# A nanobody against a Bacteroidota DUF6922 protein

The starting design is a 123-residue nanobody whose three binding loops (CDRs) rest against a largely helical surface of its target, a DUF6922 domain-containing protein from Bacteroidota.

Target sequence: MKPKIINSALLWEYDLETFNYKQYYKIVIERVLERGNLDEWREMVVLYSTEKILETIDWSAQLDKRDKDFSRFFLSSEFLHVTQR

Starting nanobody: QVQLVETGGGLVQAGGSLRLSCAASGSISSLDAVGWFRQAPGKEREFVATIFWIVGNTYYADSVKGRFTISRDNGKNMVYLQMHSLKPEDTAIYYCAADRRVRLVSLRNADYWGQGTQVTVSS

Numbering runs sequentially along each chain, without an antibody numbering scheme. In the binder's CDR3, Val102 sits among target Asn37, Leu38, Trp41, Phe70 and Phe74, while Arg103 and Ser106 reach target Asp67. CDR2 covers target Phe70, Phe73, Phe74 and Phe79, and Asp32 in CDR1 meets target Leu38.

Every structure and change in binding here is computed, not measured. Each mutant is compared with the reference, meaning the best design so far, and edits always name binder residues.

## The aromatic patch and its borders

Against the starting design, Phe52→Arg with Arg100→Lys computes as strongly negative for binding. Phe52 in CDR2 lies against target Phe70 and Phe74, whereas Arg100 in CDR3 only grazes target Asn37. The mutant cannot be placed reliably, but a charge among aromatic rings is the likelier culprit.

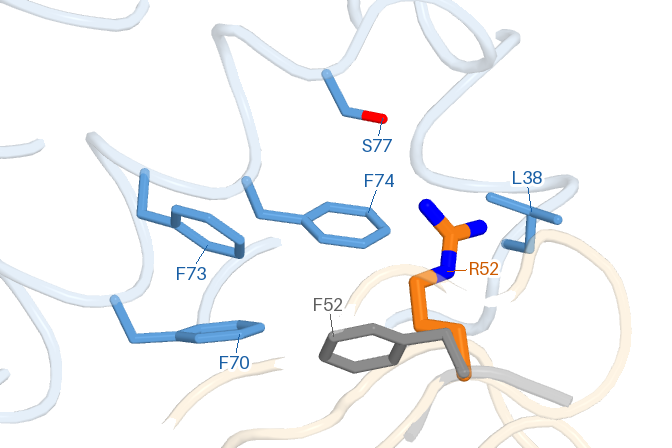
Phe52→Arg, laid onto the earlier pose near target Phe70 and Phe74, with the old side chain gray, the new one orange and target residues blue. These views use one predicted model apiece and draw its polar contacts as dashes; the discussion ignores those that don't recur across predictions.

If you make Phe52→Met and Arg103→Tyr, predicted binding goes down. The first removes a ring from the aromatic patch, and the second removes the charge that pairs with target Asp67. With the mutant's pose uncertain, neither can be singled out.

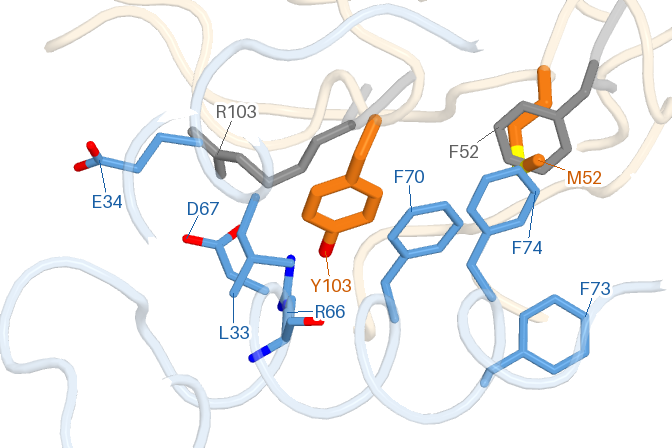
Arg103→Tyr and Phe52→Met near target Glu34, Asp67, Phe70 and Phe74.

According to the model, Tyr59→Thr with Arg101→Trp greatly decreases binding. Tyr59 in CDR2 covers target Phe70 and Phe73, which threonine may be too short to reach. Tryptophan removes the like-charge pairing of Arg101 with target Arg35 but adds bulk. No dependable pose emerges.

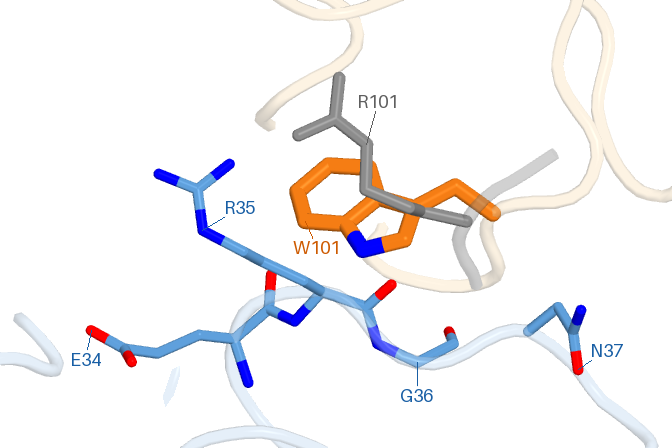
Arg101→Trp near target Glu34 and Arg35.

For Asp32→Lys with Asn57→Phe, the prediction is a large loss of affinity. In the reference, Asp32 hydrogen-bonds to the backbone of target Leu38, and Asn57 in CDR2 to target Ser77. Both bonds are plausibly at risk, though the mutant's placement is too uncertain to tell.

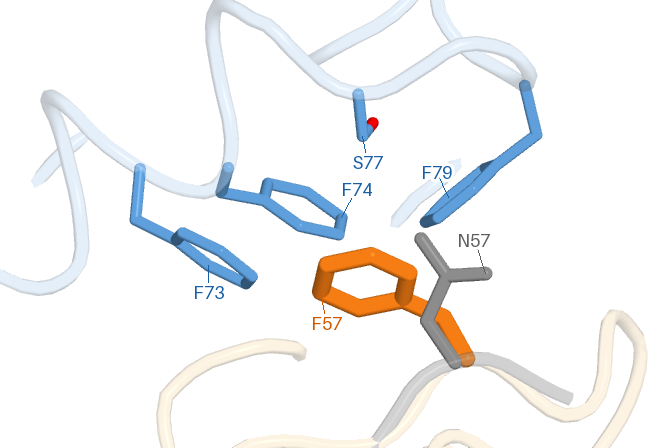
Asn57→Phe near target Ser77 and Phe79.

## The CDR2 and CDR3 tips

Asn57→Pro with Arg103→Leu computes as positive for binding. Pro57 trades the bond to target Ser77 for contact with target Phe79. Leu103 gives up the salt bridge to target Asp67 and the backbone bond to target Glu34, yet still lies against Asp67 and Phe70. Nonpolar contact may be worth more here than polar bonds that compete with water. This mutant becomes the reference.

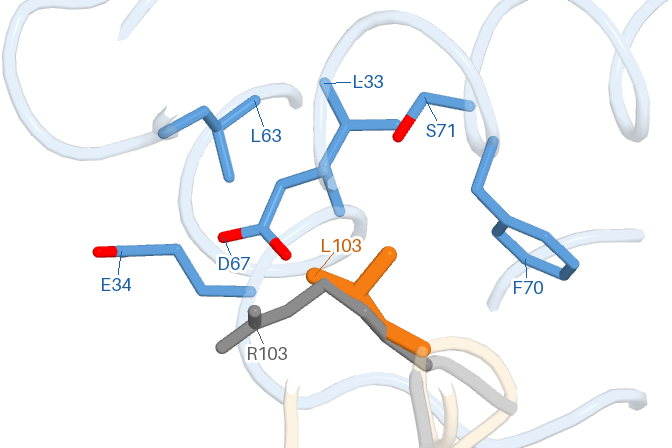
Arg103→Leu near target Glu34, Asp67 and Phe70.

Make Thr50→Ser and Val102→Met, and modelled binding falls sharply. Met102 keeps valine's backbone hydrogen bond to target Gly36 but loses target Phe70, and Ser50 in CDR2 drops threonine's faint touch on the same ring. Binder Pro57 gains target Phe74, but uncovering Phe70 probably costs more.

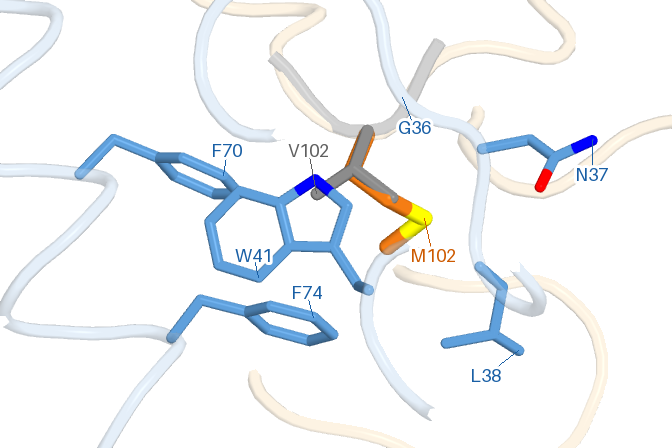
Val102→Met among target Leu38, Trp41, Phe70 and Phe74.

The model has Asp32→Leu with Val102→Phe greatly decreasing binding. Leucine lacks a polar group for the backbone of target Leu38, and phenylalanine may overfill the pocket that valine occupies. No trustworthy pose is available to check either idea.

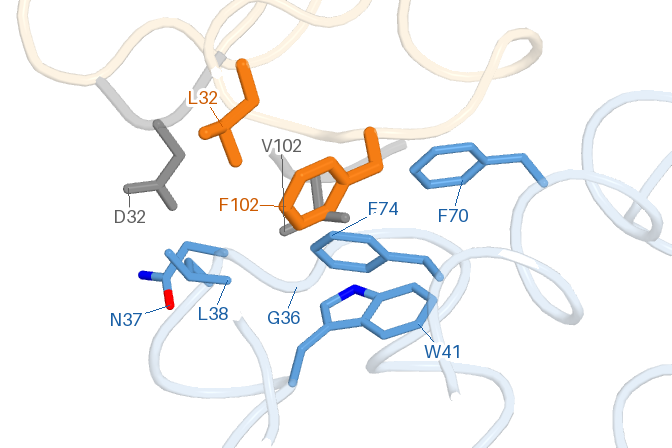
Val102→Phe and Asp32→Leu near target Asn37, Leu38 and Trp41.

## Around target Arg66 and Asp67

The predicted outcome of Pro57→Asn with Val105→Thr is a loss of affinity. Asn57 recovers its bond to target Ser77 while touching Phe79. Thr105 in CDR3 keeps valine's contacts with target Arg66 and Phe70 and adds a hydrogen bond to Asp67. These contacts do not explain the loss.

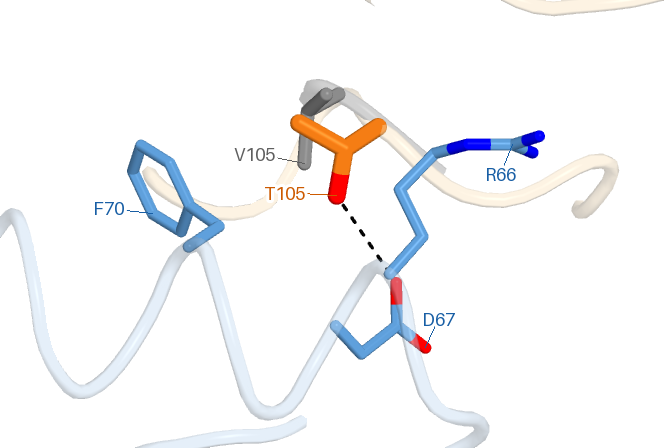
Val105→Thr near target Arg66, Asp67 and Phe70.

Phe52→Ile with Val105→Thr computes as positive for binding. Ile52 holds target Phe74 but releases Phe70, and Thr105 again bonds to target Asp67. Binder Phe47, in the framework, now meets target Arg66, and binder Val55 reaches target Leu38. Since both mutants carry Thr105, the previous loss may trace to removing Pro57, which could help shape CDR2. Ile52 and Thr105 join the reference.

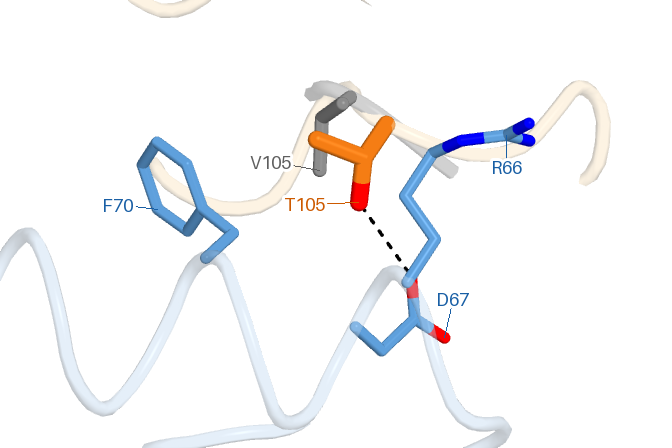
Val105→Thr beside target Arg66, Asp67 and Phe70.

If you introduce Ser106→Arg and Asn109→Asp in CDR3, predicted binding drops steeply. Where serine only brushes target Asp67, Arg106 forms a salt bridge, but binder Arg108 loses its own bridge to that residue. One bridge seems merely to replace another. Asp109 loses asparagine's light contact with target Glu34, perhaps through repulsion.

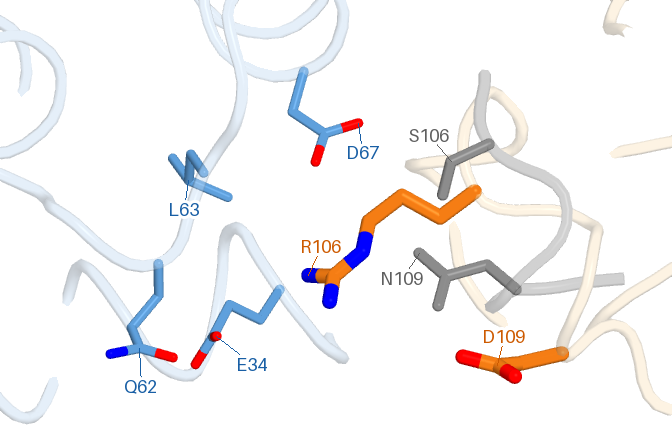
Ser106→Arg and Asn109→Asp near target Glu34 and Asp67.

## The rim and the flanks of CDR3

According to the model, Asp32→Ser with Thr58→Ala increases binding. Ser32 sheds aspartate's other contacts with target Asn37 and Leu38 but keeps the bond to the Leu38 backbone, so a small neutral group may suffice. Position 58 in CDR2 skims target Phe73 either way. Binder Thr50 settles against target Phe70, while binder Val55 leaves target Leu38. Both edits are kept.

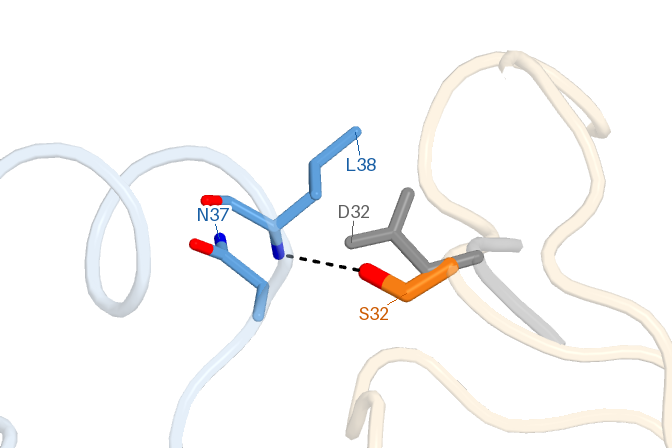
Asp32→Ser near target Asn37 and Leu38.

For Thr50→Asp with Ser106→Arg, a large loss of affinity is expected. Asp50 abandons target Phe70, a poor neighbour for a carboxylate, and Arg106 finds no lasting partner where serine grazes target Asp64 and Asp67. Binder Thr105 also loses Phe70 and binder Tyr59 loses target Asp69, although binder Leu103 gains target Leu33.

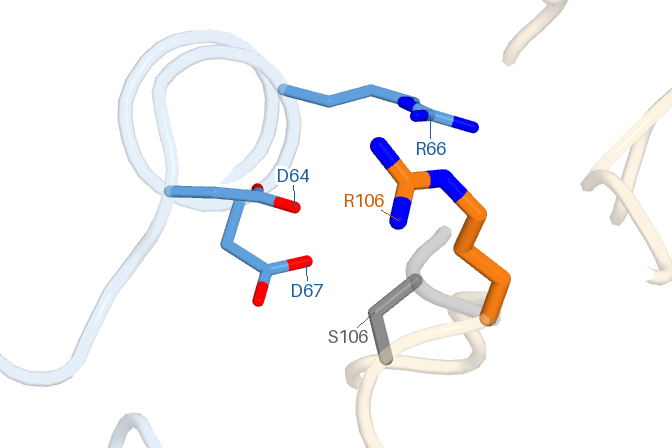
Ser106→Arg near target Asp64, Arg66 and Asp67.

Arg100→Ser with Val102→Leu computes as strongly negative for binding. Position 100 stays marginal, near target Asn37. Leu102 keeps the bond to target Gly36 and its hydrophobic partners but loses Asn37, while binder Pro57 slips off target Phe73. Even one extra carbon may shift the fit, though losing Arg100 could also matter.

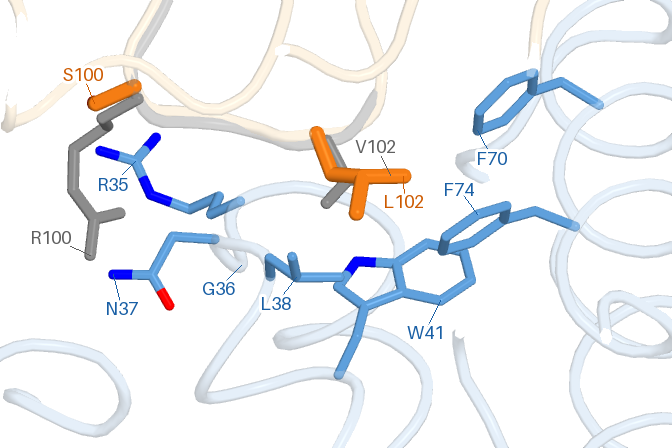
Val102→Leu and Arg100→Ser near target Gly36, Asn37 and Trp41.

Make Asp99→Ser and Leu107→Glu, and predicted binding goes up. Neither CDR3 position holds a stable contact with the target before or after. Binder Arg101 gains a hydrogen bond to the backbone of target Glu34, so the effect may be indirect, through the loop's shape. This pair is carried forward.

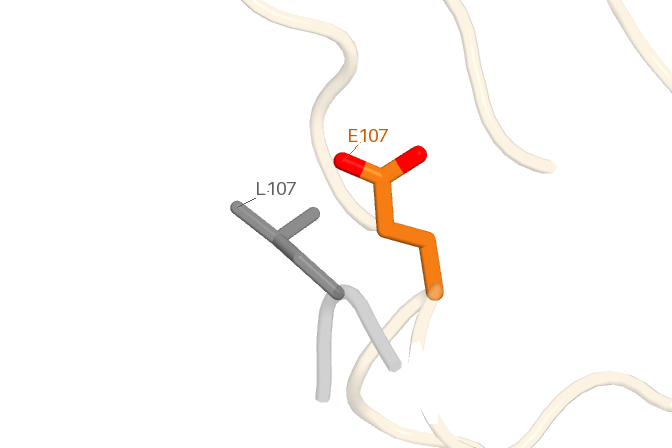
Leu107→Glu, with no target residue close enough to draw.

## The centre of CDR3

In the model, Arg101→Asp with Thr105→Tyr greatly decreases binding. Asp101 removes the like charge beside target Arg35, but forms no salt bridge and loses the bond to target Glu34. Tyr105 adds contacts with target Asp67, including a bond to its backbone, yet binder Phe47 leaves target Arg66. The larger ring may be unsettling its neighbours.

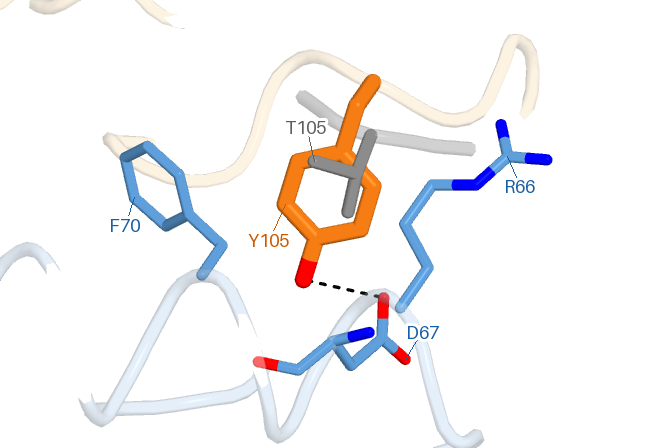
Thr105→Tyr near target Arg66, Asp67 and Phe70.

The prediction for Leu103→Arg with Thr105→Val is a large loss of affinity. Arg103 restores the salt bridge to target Asp67 and bonds to the backbones of target Leu33 and Glu34. Val105 swaps the Asp67 bond for one from its own backbone to target Arg66. The added polar bonds may not repay the cost of stripping water from arginine, but the two reversions cannot be separated.

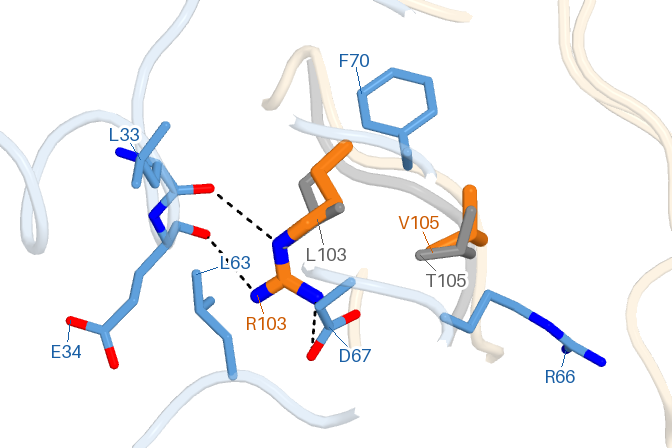
Leu103→Arg and Thr105→Val near target Glu34, Arg66, Asp67 and Phe70.

Arg101→Glu with Val102→Trp computes as strongly negative for binding. Glutamate cannot donate arginine's hydrogen bond to the backbone of target Glu34, and tryptophan is probably too big for valine's place beside target Trp41. The pose is unreliable, so both explanations are tentative.

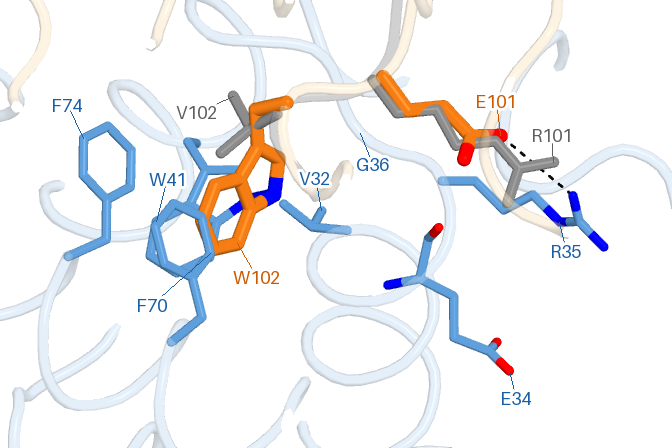
Val102→Trp and Arg101→Glu near target Glu34, Arg35 and Trp41.

## The interface as a whole

The best design carries Asp32→Ser, Phe52→Ile, Asn57→Pro, Thr58→Ala, Asp99→Ser, Arg103→Leu, Val105→Thr and Leu107→Glu. It is predicted to bind far better than the start, with a confidently modelled interface.

Final nanobody: QVQLVETGGGLVQAGGSLRLSCAASGSISSLSAVGWFRQAPGKEREFVATIIWIVGPAYYADSVKGRFTISRDNGKNMVYLQMHSLKPEDTAIYYCAASRRVLLTSERNADYWGQGTQVTVSS

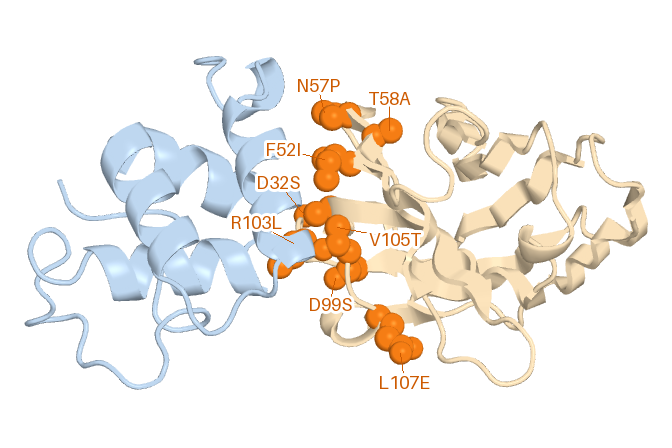
The final complex, with the target pale blue, the binder pale orange and side chains that differ from the start as orange spheres.

Because edits come in pairs, preferences at single positions are inferences. The predictions favor compact, mostly nonpolar side chains over the target's hydrophobic patch. Binder Val102 is central, nestled among target Leu38, Trp41, Phe70 and Phe74 with its backbone bonded to Gly36. Binder Thr50, Ile52, Val55, Pro57, Tyr59 and Leu103 complete the cover over target Phe70, Phe73, Phe74 and Phe79.

At the edges, they favor a few well-placed polar groups: binder Ser32 at the backbone of target Leu38, Arg101 at the backbone of target Glu34, Thr105 at target Asp67, and Arg108 bridging target Asp64 and Asp67. Binder Phe47 rests against target Arg66.

They argue against anything larger than valine at binder position 102, charges at 50 or 52, replacing Arg101, and arginine at 103 or 106. On this surface, an extra salt bridge or hydrogen bond is no guarantee of better predicted binding.